# A helical minibinder against a Paracoccaceae phage tail assembly protein

The surface this binder covers, on a phage tail assembly protein from Paracoccaceae, is formed by a loop and the helices beside it. Its middle is hydrophobic, with acidic loop residues at one edge and an arginine at another. The binder has 68 residues and meets it mainly through its second and third helices.

Target sequence: MFKLKKNATFLHDVPVQWPVDEIDGKGGFEEVTLKTRYRVLDAETLRMHDDLMSEHGQNAFLRAAIVGFPAVVDDDGQPVPDDDALFDRILGLTFCRVPLLRTYQAAMTGARAKN

Starting binder: SEKFERLVKRVEELIAALEPYASPKDIEFVREFLRDAAKDQNESDLEFLIAMLERGLRKARKKAKEAQ

Here is the predicted structure of the unmutated complex.
């Protein structure tokens, strides 16, 4: 049964390549998971976001497509409030924006990495 | 694959065409997107990136024409 949900959301684990110290001559990054709650956007809204190569357009789109990051913790392992300040901090990290956008595109098109 | 290589080449052509209009930060984002998609050999991500760049180039050229 197809169910048309208003304001539908979904969770995805977004793989982020976080820069880390090199260990034993291996790795300049660590893959970490950023659990992200996305919003199902309709075609009209998607068409309005037509400037995705610019930082401004990327931020506008991701703010429309993302509800939040419900599983972020601080250095002490304590939950970070899932608010606009957290959102701005994550979007300020270039290495987060690329995987966030790639993951949403794959999820909305049903595409999977072809390896 | 030959398609993958053509998509990468097309992305590089679009980046070159955009460089006169785009900020260094915008180019850096596009190059990181390209690098990550190419590492996974993800043709769908490359097609998405191409669409993004083509729209960006069209907008940049329109804006430059209107400023004259």
């Amino acid at each position: 049964m197809f169910k048309l949900k208003k304001n539908a959301t979904f969770l995805h684990d977004v793989p982020v390549q976080w820069p880390v110290d090199e260990i034993d001559g291996k790795g300049g990054f660590e893959e970490v998971t950023l659990k992200t709650r996305y919003r199902v956007l309709d075609a009209e809204t998607l068409r309005m976001h037509d400037d995705l190569m610019s930082e401004h357009g990327q931020n506008a789109f991701l703010r429309a497509a993302i509800v939040g990051f419900p599983a972020v913790v601080d250095d002490d392992g304590q939950p970070v409030p899932d608010d606009d300040a957290l959102f701005d901090r994550i979007l300020g990290l270039t290495f987060c924006r690329v995987p966030l956008l790639r993951t949403y595109q794959a999820a909305m098109t049903g595409a999977r990495a072809k390896n | 694959s030959e398609k993958f290589e053509r998509l990468v080449k097309r992305v590089e052509e679009l980046i070159a065409a955009l460089e006169p209009y785009a900020s260094p930060k915008d180019i850096e984002f596009v190059r990181e997107f390209l690098r990550d998609a190419a590492k996974d050999q993800n043709e769908s991500d490359l097609e998405f990136l191409i669409a993004m760049l083509e729209r960006g180039l069209r907008k940049a050229r329109k804006k430059a024409k209107e400023a004259q």

All the structures and binding outcomes here are computed, and none is measured. Each candidate is made from the reference, meaning the best design so far, and compared with it.

## The rim and the arginine edge

The first candidate changes binder lysine 25 to asparagine, asparagine 42 to methionine and arginine 55 to histidine. Lys25 and Asn42 only graze the target's Glu55 and Arg102, respectively, while Arg55 rests against target Asp50. Placed in the reference, these edits shift predicted binding unfavorably. No reliable pose emerges, so contacts cannot tell us which edit is responsible, and the starting design remains the reference.

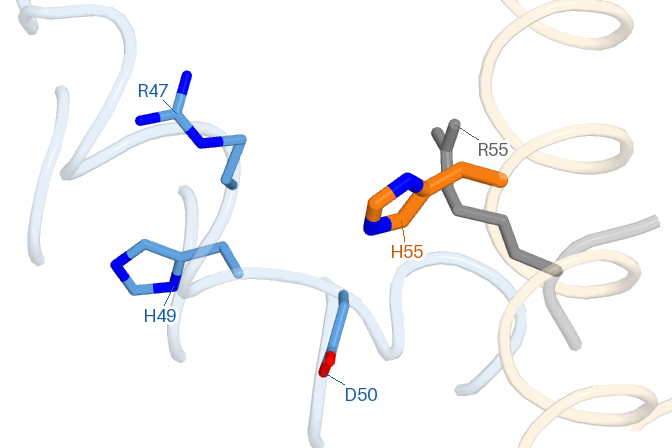
Binder arginine 55 (gray) to histidine (orange), with target Arg47, His49 and Asp50 in blue. These views use one predicted model apiece and draw its polar contacts as dashes; only those that persist from model to model count as bonds in the text.

The next candidate changes phenylalanine 33 to tyrosine, glutamine 41 to histidine and aspartate 45 to tyrosine. Binder Phe33 lies on target Val98, Leu101 and Arg102, Asp45 forms a salt bridge with that arginine, and Gln41, in a loop, has no lasting partner. The edits make predicted binding much weaker, and the binder's placement becomes uncertain. Burying a hydroxyl or giving up the salt bridge could each be costly, but we cannot separate them here.

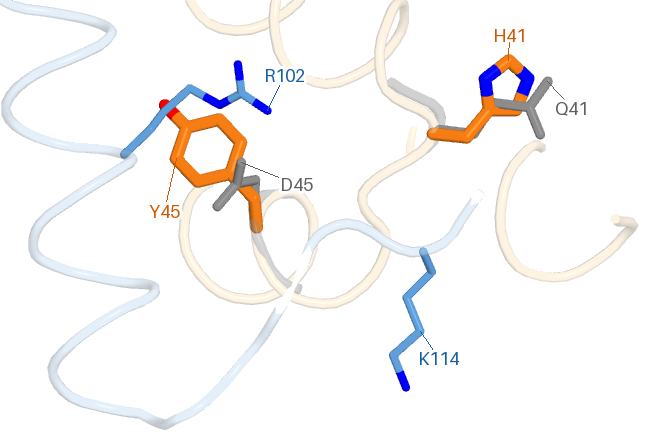
Aspartate 45 to tyrosine and glutamine 41 to histidine, overlaid on the reference pose, with target Arg102 and Lys114.

## The hydrophobic middle

Now leucine 18 goes to methionine, phenylalanine 29 to alanine and alanine 37 to glutamate. Binder Leu18, on the first helix, touches target Met53. On the second helix, Phe29 sits among target Gln58, Arg97, Val98 and Leu101, and Ala37 brushes target Arg102. The computed outcome is a large loss of binding, with no dependable pose. A cavity where the ring stood is a plausible cause, though the other edits may contribute.

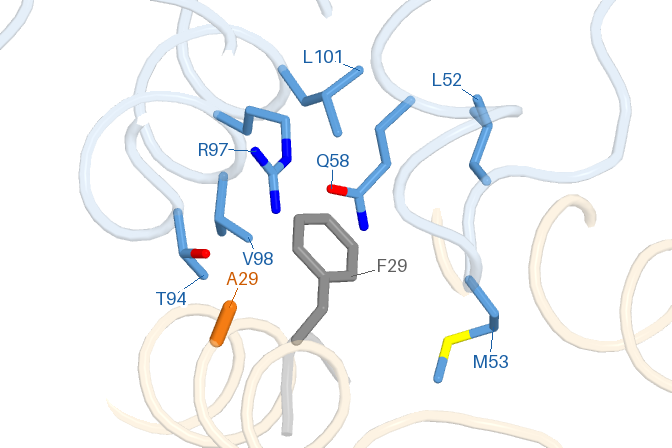
Phenylalanine 29 to alanine, with target residues including Gln58, Arg97, Val98 and Leu101.

Another candidate pairs phenylalanine 29 to threonine with phenylalanine 48 to asparagine. Binder Phe29 occupies the site just described, and Phe48, on the third helix, lies against target Leu52, Leu101 and Gln105. In the reference, this pair shifts modelled binding sharply for the worse. The complex is poorly defined, perhaps because small polar side chains cannot cover the nonpolar surface that the rings did.

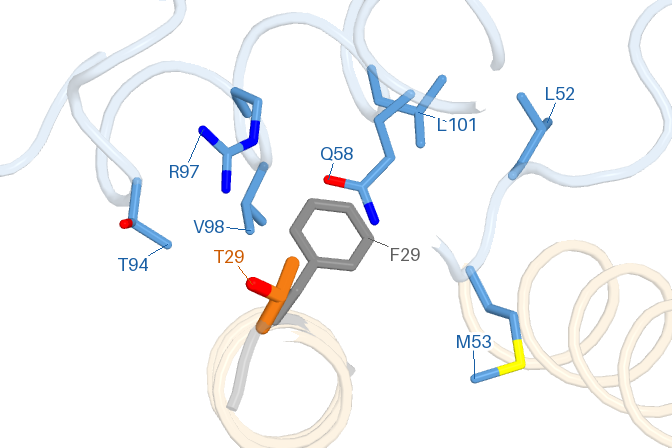
Phenylalanine 29 to threonine, overlaid on the reference pose near target Gln58, Arg97, Val98 and Leu101.

Phenylalanine 48 to leucine comes alone, replacing the ring that meets target Leu52, Leu101 and Gln105 with a branched side chain. It makes predicted binding much weaker and leaves no trustworthy pose. Since leucine is also hydrophobic, the likely inference is that this site needs the ring's reach or flat shape as well.

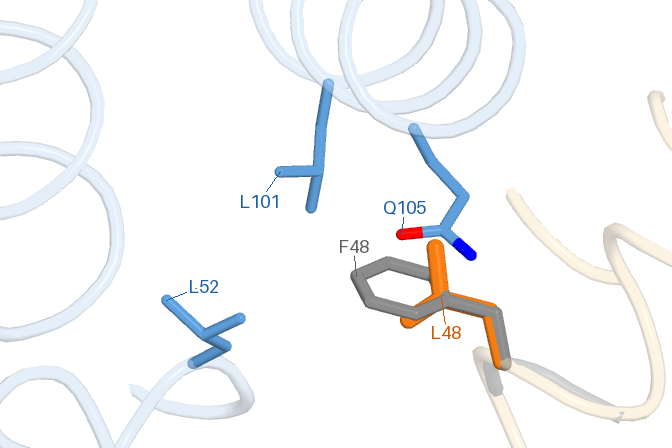
Phenylalanine 48 to leucine, superposed on the reference pose with target Leu52, Leu101 and Gln105.

## Around the target's Arg102

Lysine 39 to arginine alters a residue of the binder's second helix that has no consistent contact with the target. The outcome is a predicted gain in binding, and this candidate becomes the reference. The new Arg39 lies near target Arg102, where like charges should repel, so the contacts do not explain the gain.

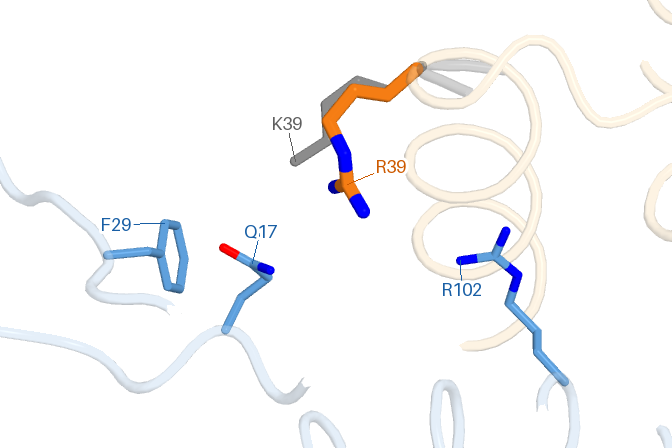
Binder lysine 39 to arginine, with the target's Gln17, Phe29 and Arg102.

Aspartate 45 to asparagine neutralizes a third-helix residue that leans on target Arg102 and pairs with its charge. Introduced into the reference, it moves computed binding far in the unfavorable direction, and the binder cannot be placed with confidence. Asparagine is nearly the same size as aspartate, which points to the lost salt bridge as the cause.

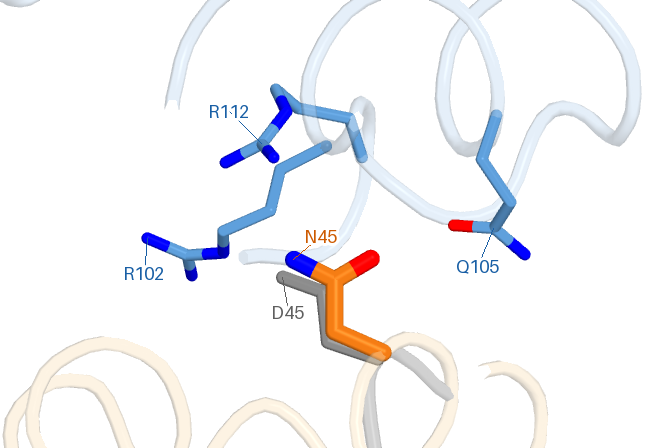
Aspartate 45 to asparagine, overlaid on the reference pose with target Arg102, Gln105 and Arg112.

## From the middle to the acidic loop

One candidate combines phenylalanine 29 to tyrosine, aspartate 40 to serine and phenylalanine 48 to leucine. In this reference, binder Phe29 touches target Gln58, Thr94 and Val98, Asp40 pairs with target Arg102, and Phe48 covers target Leu52, Leu101 and Gln105. The combination makes modelled binding much weaker, without a settled pose. Leu48 was already very costly alone, so we learn little about the other edits.

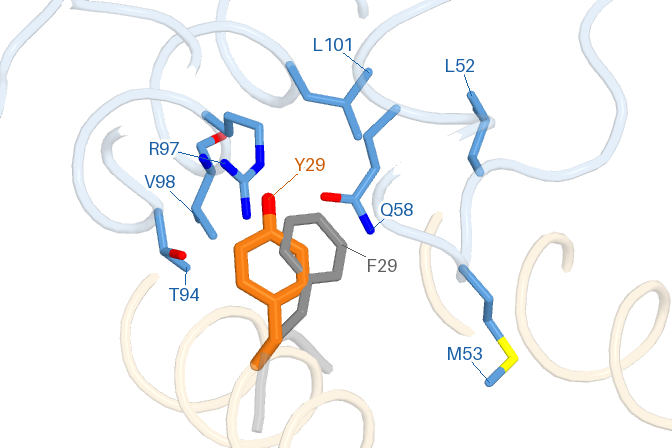
Phenylalanine 29 to tyrosine, superposed on the reference pose beside target Gln58, Thr94 and Val98.

Phenylalanine 29 to glutamate, on its own, puts an acid where the ring meets target Gln58, Thr94 and Val98. The predicted outcome is a large loss of binding. No convincing pose remains; presumably the edit both removes the ring's packing and forces a charge into a largely nonpolar site.

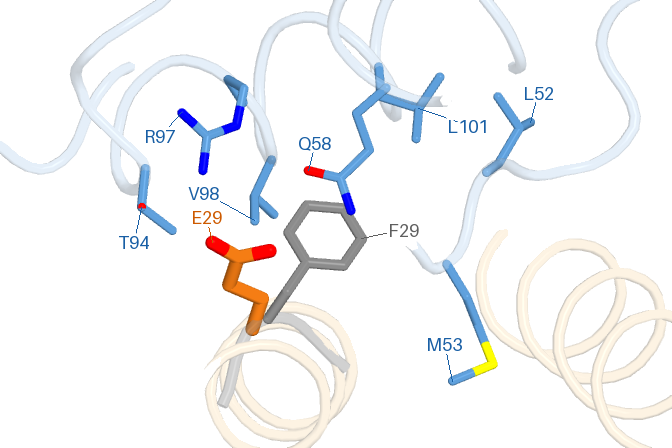
Phenylalanine 29 to glutamate, laid over the reference pose near target Gln58, Thr94, Arg97 and Val98.

Next come leucine 18 to methionine, phenylalanine 48 to lysine and lysine 59 to glutamine. Binder Leu18 contacts target Met53 in the starting structure, and Phe48 still meets target Leu52, Leu101 and Gln105. Binder Lys59, on the third helix, forms a salt bridge with target Asp50 and a hydrogen bond to its backbone. Set into the reference, these edits shift expected binding very unfavorably, leaving the pose unresolved. A buried charge at position 48 and the lost ion pair are both suspects, and neither is isolated.

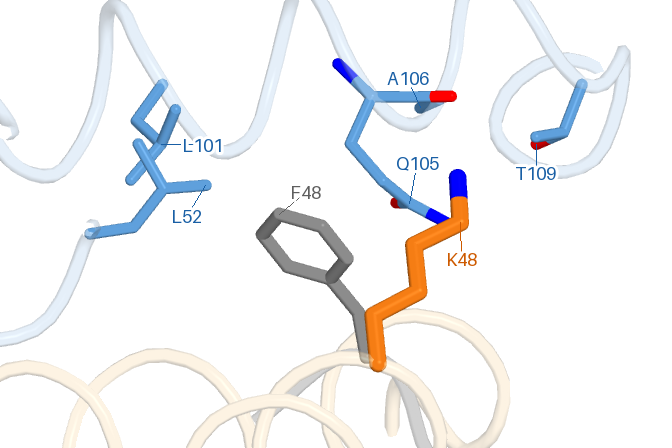
Phenylalanine 48 to lysine, overlaid on the reference pose near target Leu52, Leu101 and Gln105.

The following candidate changes valine 30 to alanine, arginine 35 to alanine and lysine 59 to arginine. Binder Val30 just reaches target Met53, Arg35 has no regular partner, and Lys59 holds target Asp50. Together they make predicted binding stronger, and all are carried forward. Arg59 now forms salt bridges with target Asp50 and Asp51 and lies against the latter. Ala30 and Ala35 engage no more than their predecessors, but binder Phe29 picks up target Met53. The broad guanidinium group may suit neighboring acids, although the gain belongs to the set.

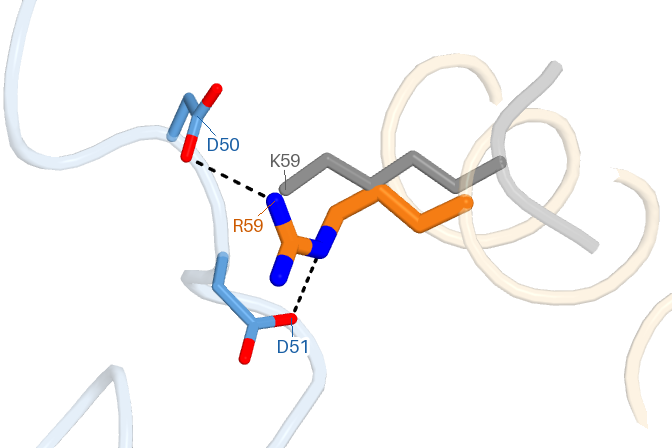
Lysine 59 to arginine, with target Asp50 and Asp51.

## The target helix from Thr94 to Arg102

Aspartate 36 to glutamate lengthens an acid on the binder's second helix that touches target Val98 and Arg102 without forming a salt bridge. The computed outcome is a gain in binding, and the edit joins the reference. Glu36 keeps those contacts and now pairs with Arg102, probably because the extra methylene brings its carboxylate within reach. Elsewhere, binder Glu28 settles against target Thr94.

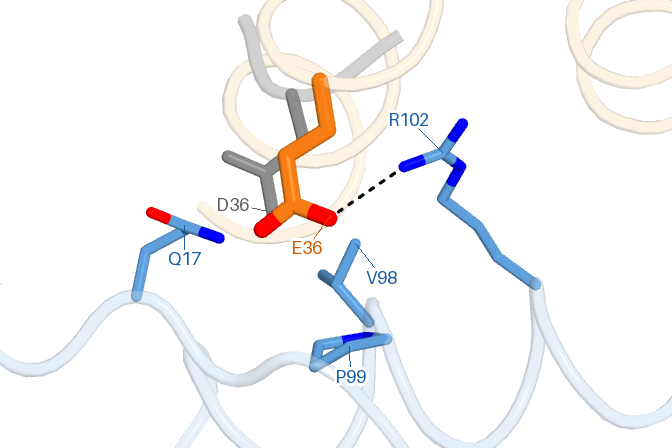
Aspartate 36 to glutamate, with target Gln17, Val98, Pro99 and Arg102.

Glutamate 28 to methionine replaces that same neighbor of target Thr94. In the reference, it shifts predicted binding unfavorably. Met28 finds no stable contact, and binder Phe29 also loses touch with Thr94. A polar side chain may be the better partner for the threonine's hydroxyl at this edge.

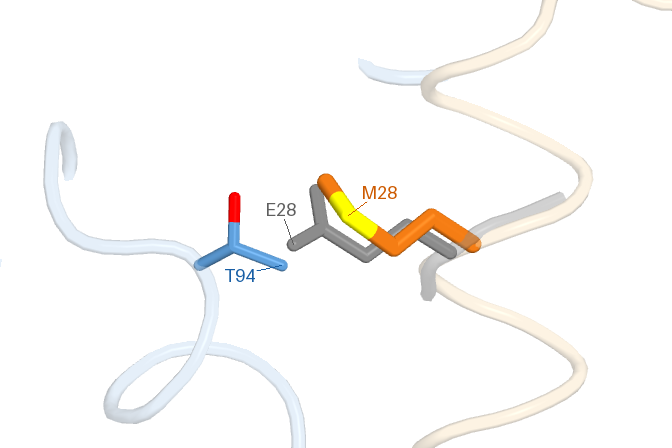
Glutamate 28 to methionine, with target Thr94.

## The surface around the target's Met53 and Val98

Phenylalanine 29 to leucine comes with alanine 30 to phenylalanine. Binder Phe29 now contacts target Met53, Gln58, Thr94, Arg97 and Val98, and Ala30 rests on the same methionine. The pair makes modelled binding much weaker, and no clear pose survives. Leucine may underfill the ring's site, or the new ring may crowd Met53.

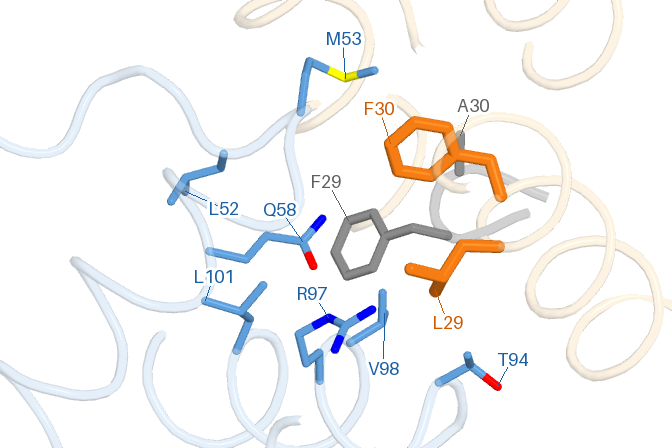
Phenylalanine 29 to leucine and alanine 30 to phenylalanine, near target Met53, Gln58, Thr94 and Val98.

Another candidate takes lysine 25 to tyrosine, aspartate 26 to arginine and phenylalanine 48 to tyrosine. Binder Lys25 now forms a salt bridge with target Glu55, Asp26 touches target Ser54 and hydrogen-bonds to the Glu55 backbone, and Phe48 lies on target Leu101 and Gln105. The outcome is a large predicted loss of binding, with an uncertain pose. Disrupted polar contacts or an added hydroxyl at position 48 could account for it.

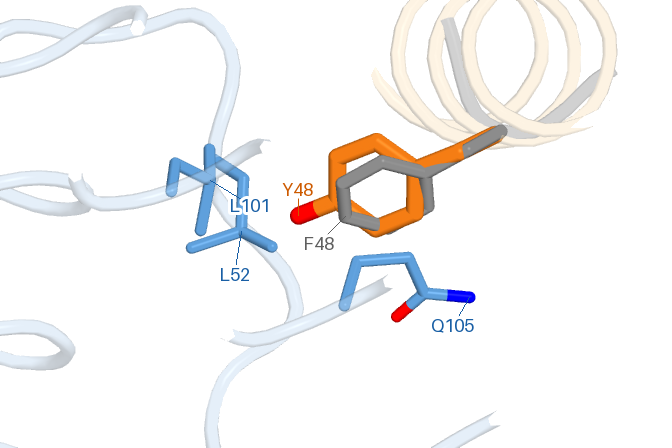
Phenylalanine 48 to tyrosine, superposed on the reference pose with target Leu52, Leu101 and Gln105.

Phenylalanine 48 to isoleucine and leucine 49 to alanine alter the ring on target Leu101 and Gln105 and a neighbor that skims target Met53. Placed in the reference, they shift computed binding steeply for the worse. The binder has no well-defined placement. This fits a need for the ring, though trimming Leu49 might also loosen the binder's own core.

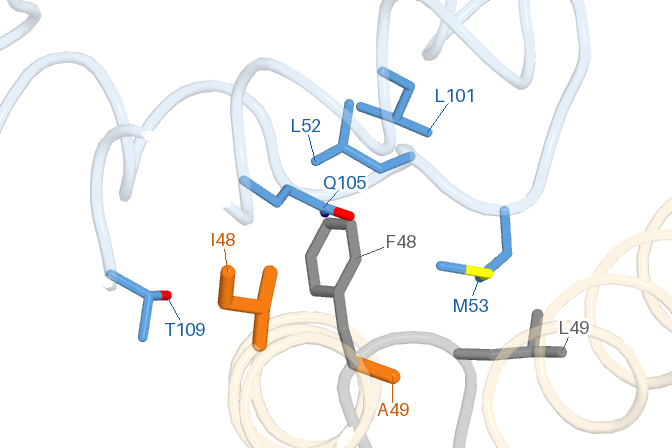
Phenylalanine 48 to isoleucine and leucine 49 to alanine, near target Leu52, Met53, Leu101 and Gln105.

Alanine 30 to proline changes the small second-helix residue lying against target Met53. It makes predicted binding weaker. Pro30 keeps the contact, so the cost may lie in the backbone, where proline cannot donate a helical hydrogen bond.

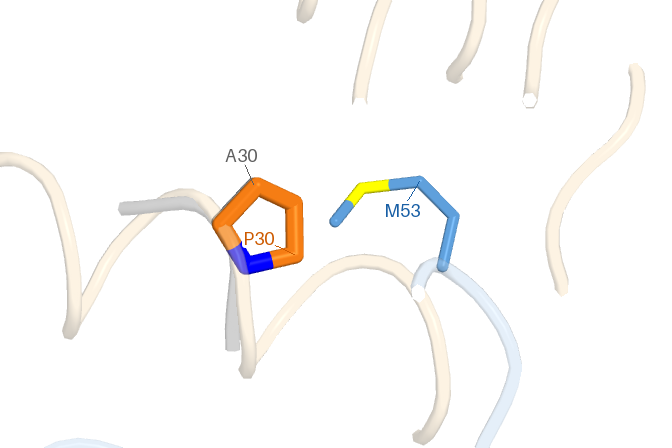
Alanine 30 to proline, with target Met53.

Glutamate 32 to methionine is paired with lysine 63 to arginine. Binder Glu32, on the second helix, leans on target Val98, while Lys63, on the third, has no persistent target contact. The predicted outcome is a large gain in binding, and both edits are kept. Met32 spreads across target Thr94, Phe95 and Val98, and Arg63 still lacks a steady partner. Binder Glu28 gains a hydrogen bond to target Thr94, while Glu36 releases target Val98. A flexible nonpolar side chain on this mostly hydrophobic patch is a plausible explanation, but neither edit is tested alone.

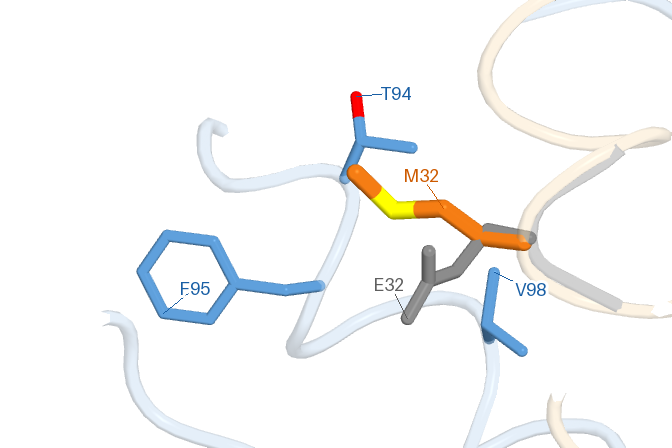
Glutamate 32 to methionine, with target Thr94, Phe95 and Val98.

## The whole interface

That candidate is the best overall, with a confidently modelled interface and predicted binding far better than the start. It carries Ala30, Met32, Ala35, Glu36, Arg39, Arg59 and Arg63.

Final binder: SEKFERLVKRVEELIAALEPYASPKDIEFARMFLAEAARDQNESDLEFLIAMLERGLRRARKRAKEAQ

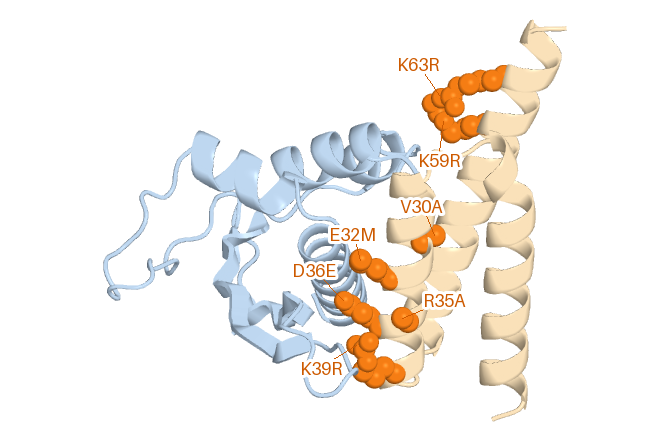
The final complex, with the target pale blue, the binder pale orange and side chains that differ from the start as orange spheres.

In the hydrophobic middle, the predictions favor phenylalanine at binder positions 29 and 48. Every candidate replacing either fares far worse, although only Glu29 and Leu48 are tested alone. Binder Phe33, Met52 and Leu53 extend the nonpolar face, and Met32 carries it toward target Phe95.

Around that face, the predictions favor complementary polar groups. Target Arg102 is met by acids at binder positions 36, 40 and 45, with direct support for glutamate's length at 36 and aspartate's charge at 45. Binder Arg59 pairs with target Asp50 and Asp51, binder Lys25 and Asp26 hold target Glu55, and binder Glu28 hydrogen-bonds to target Thr94.

The predictions argue against shrinking or charging the central rings, neutralizing binder Asp45, and placing methionine at position 28 or proline at position 30.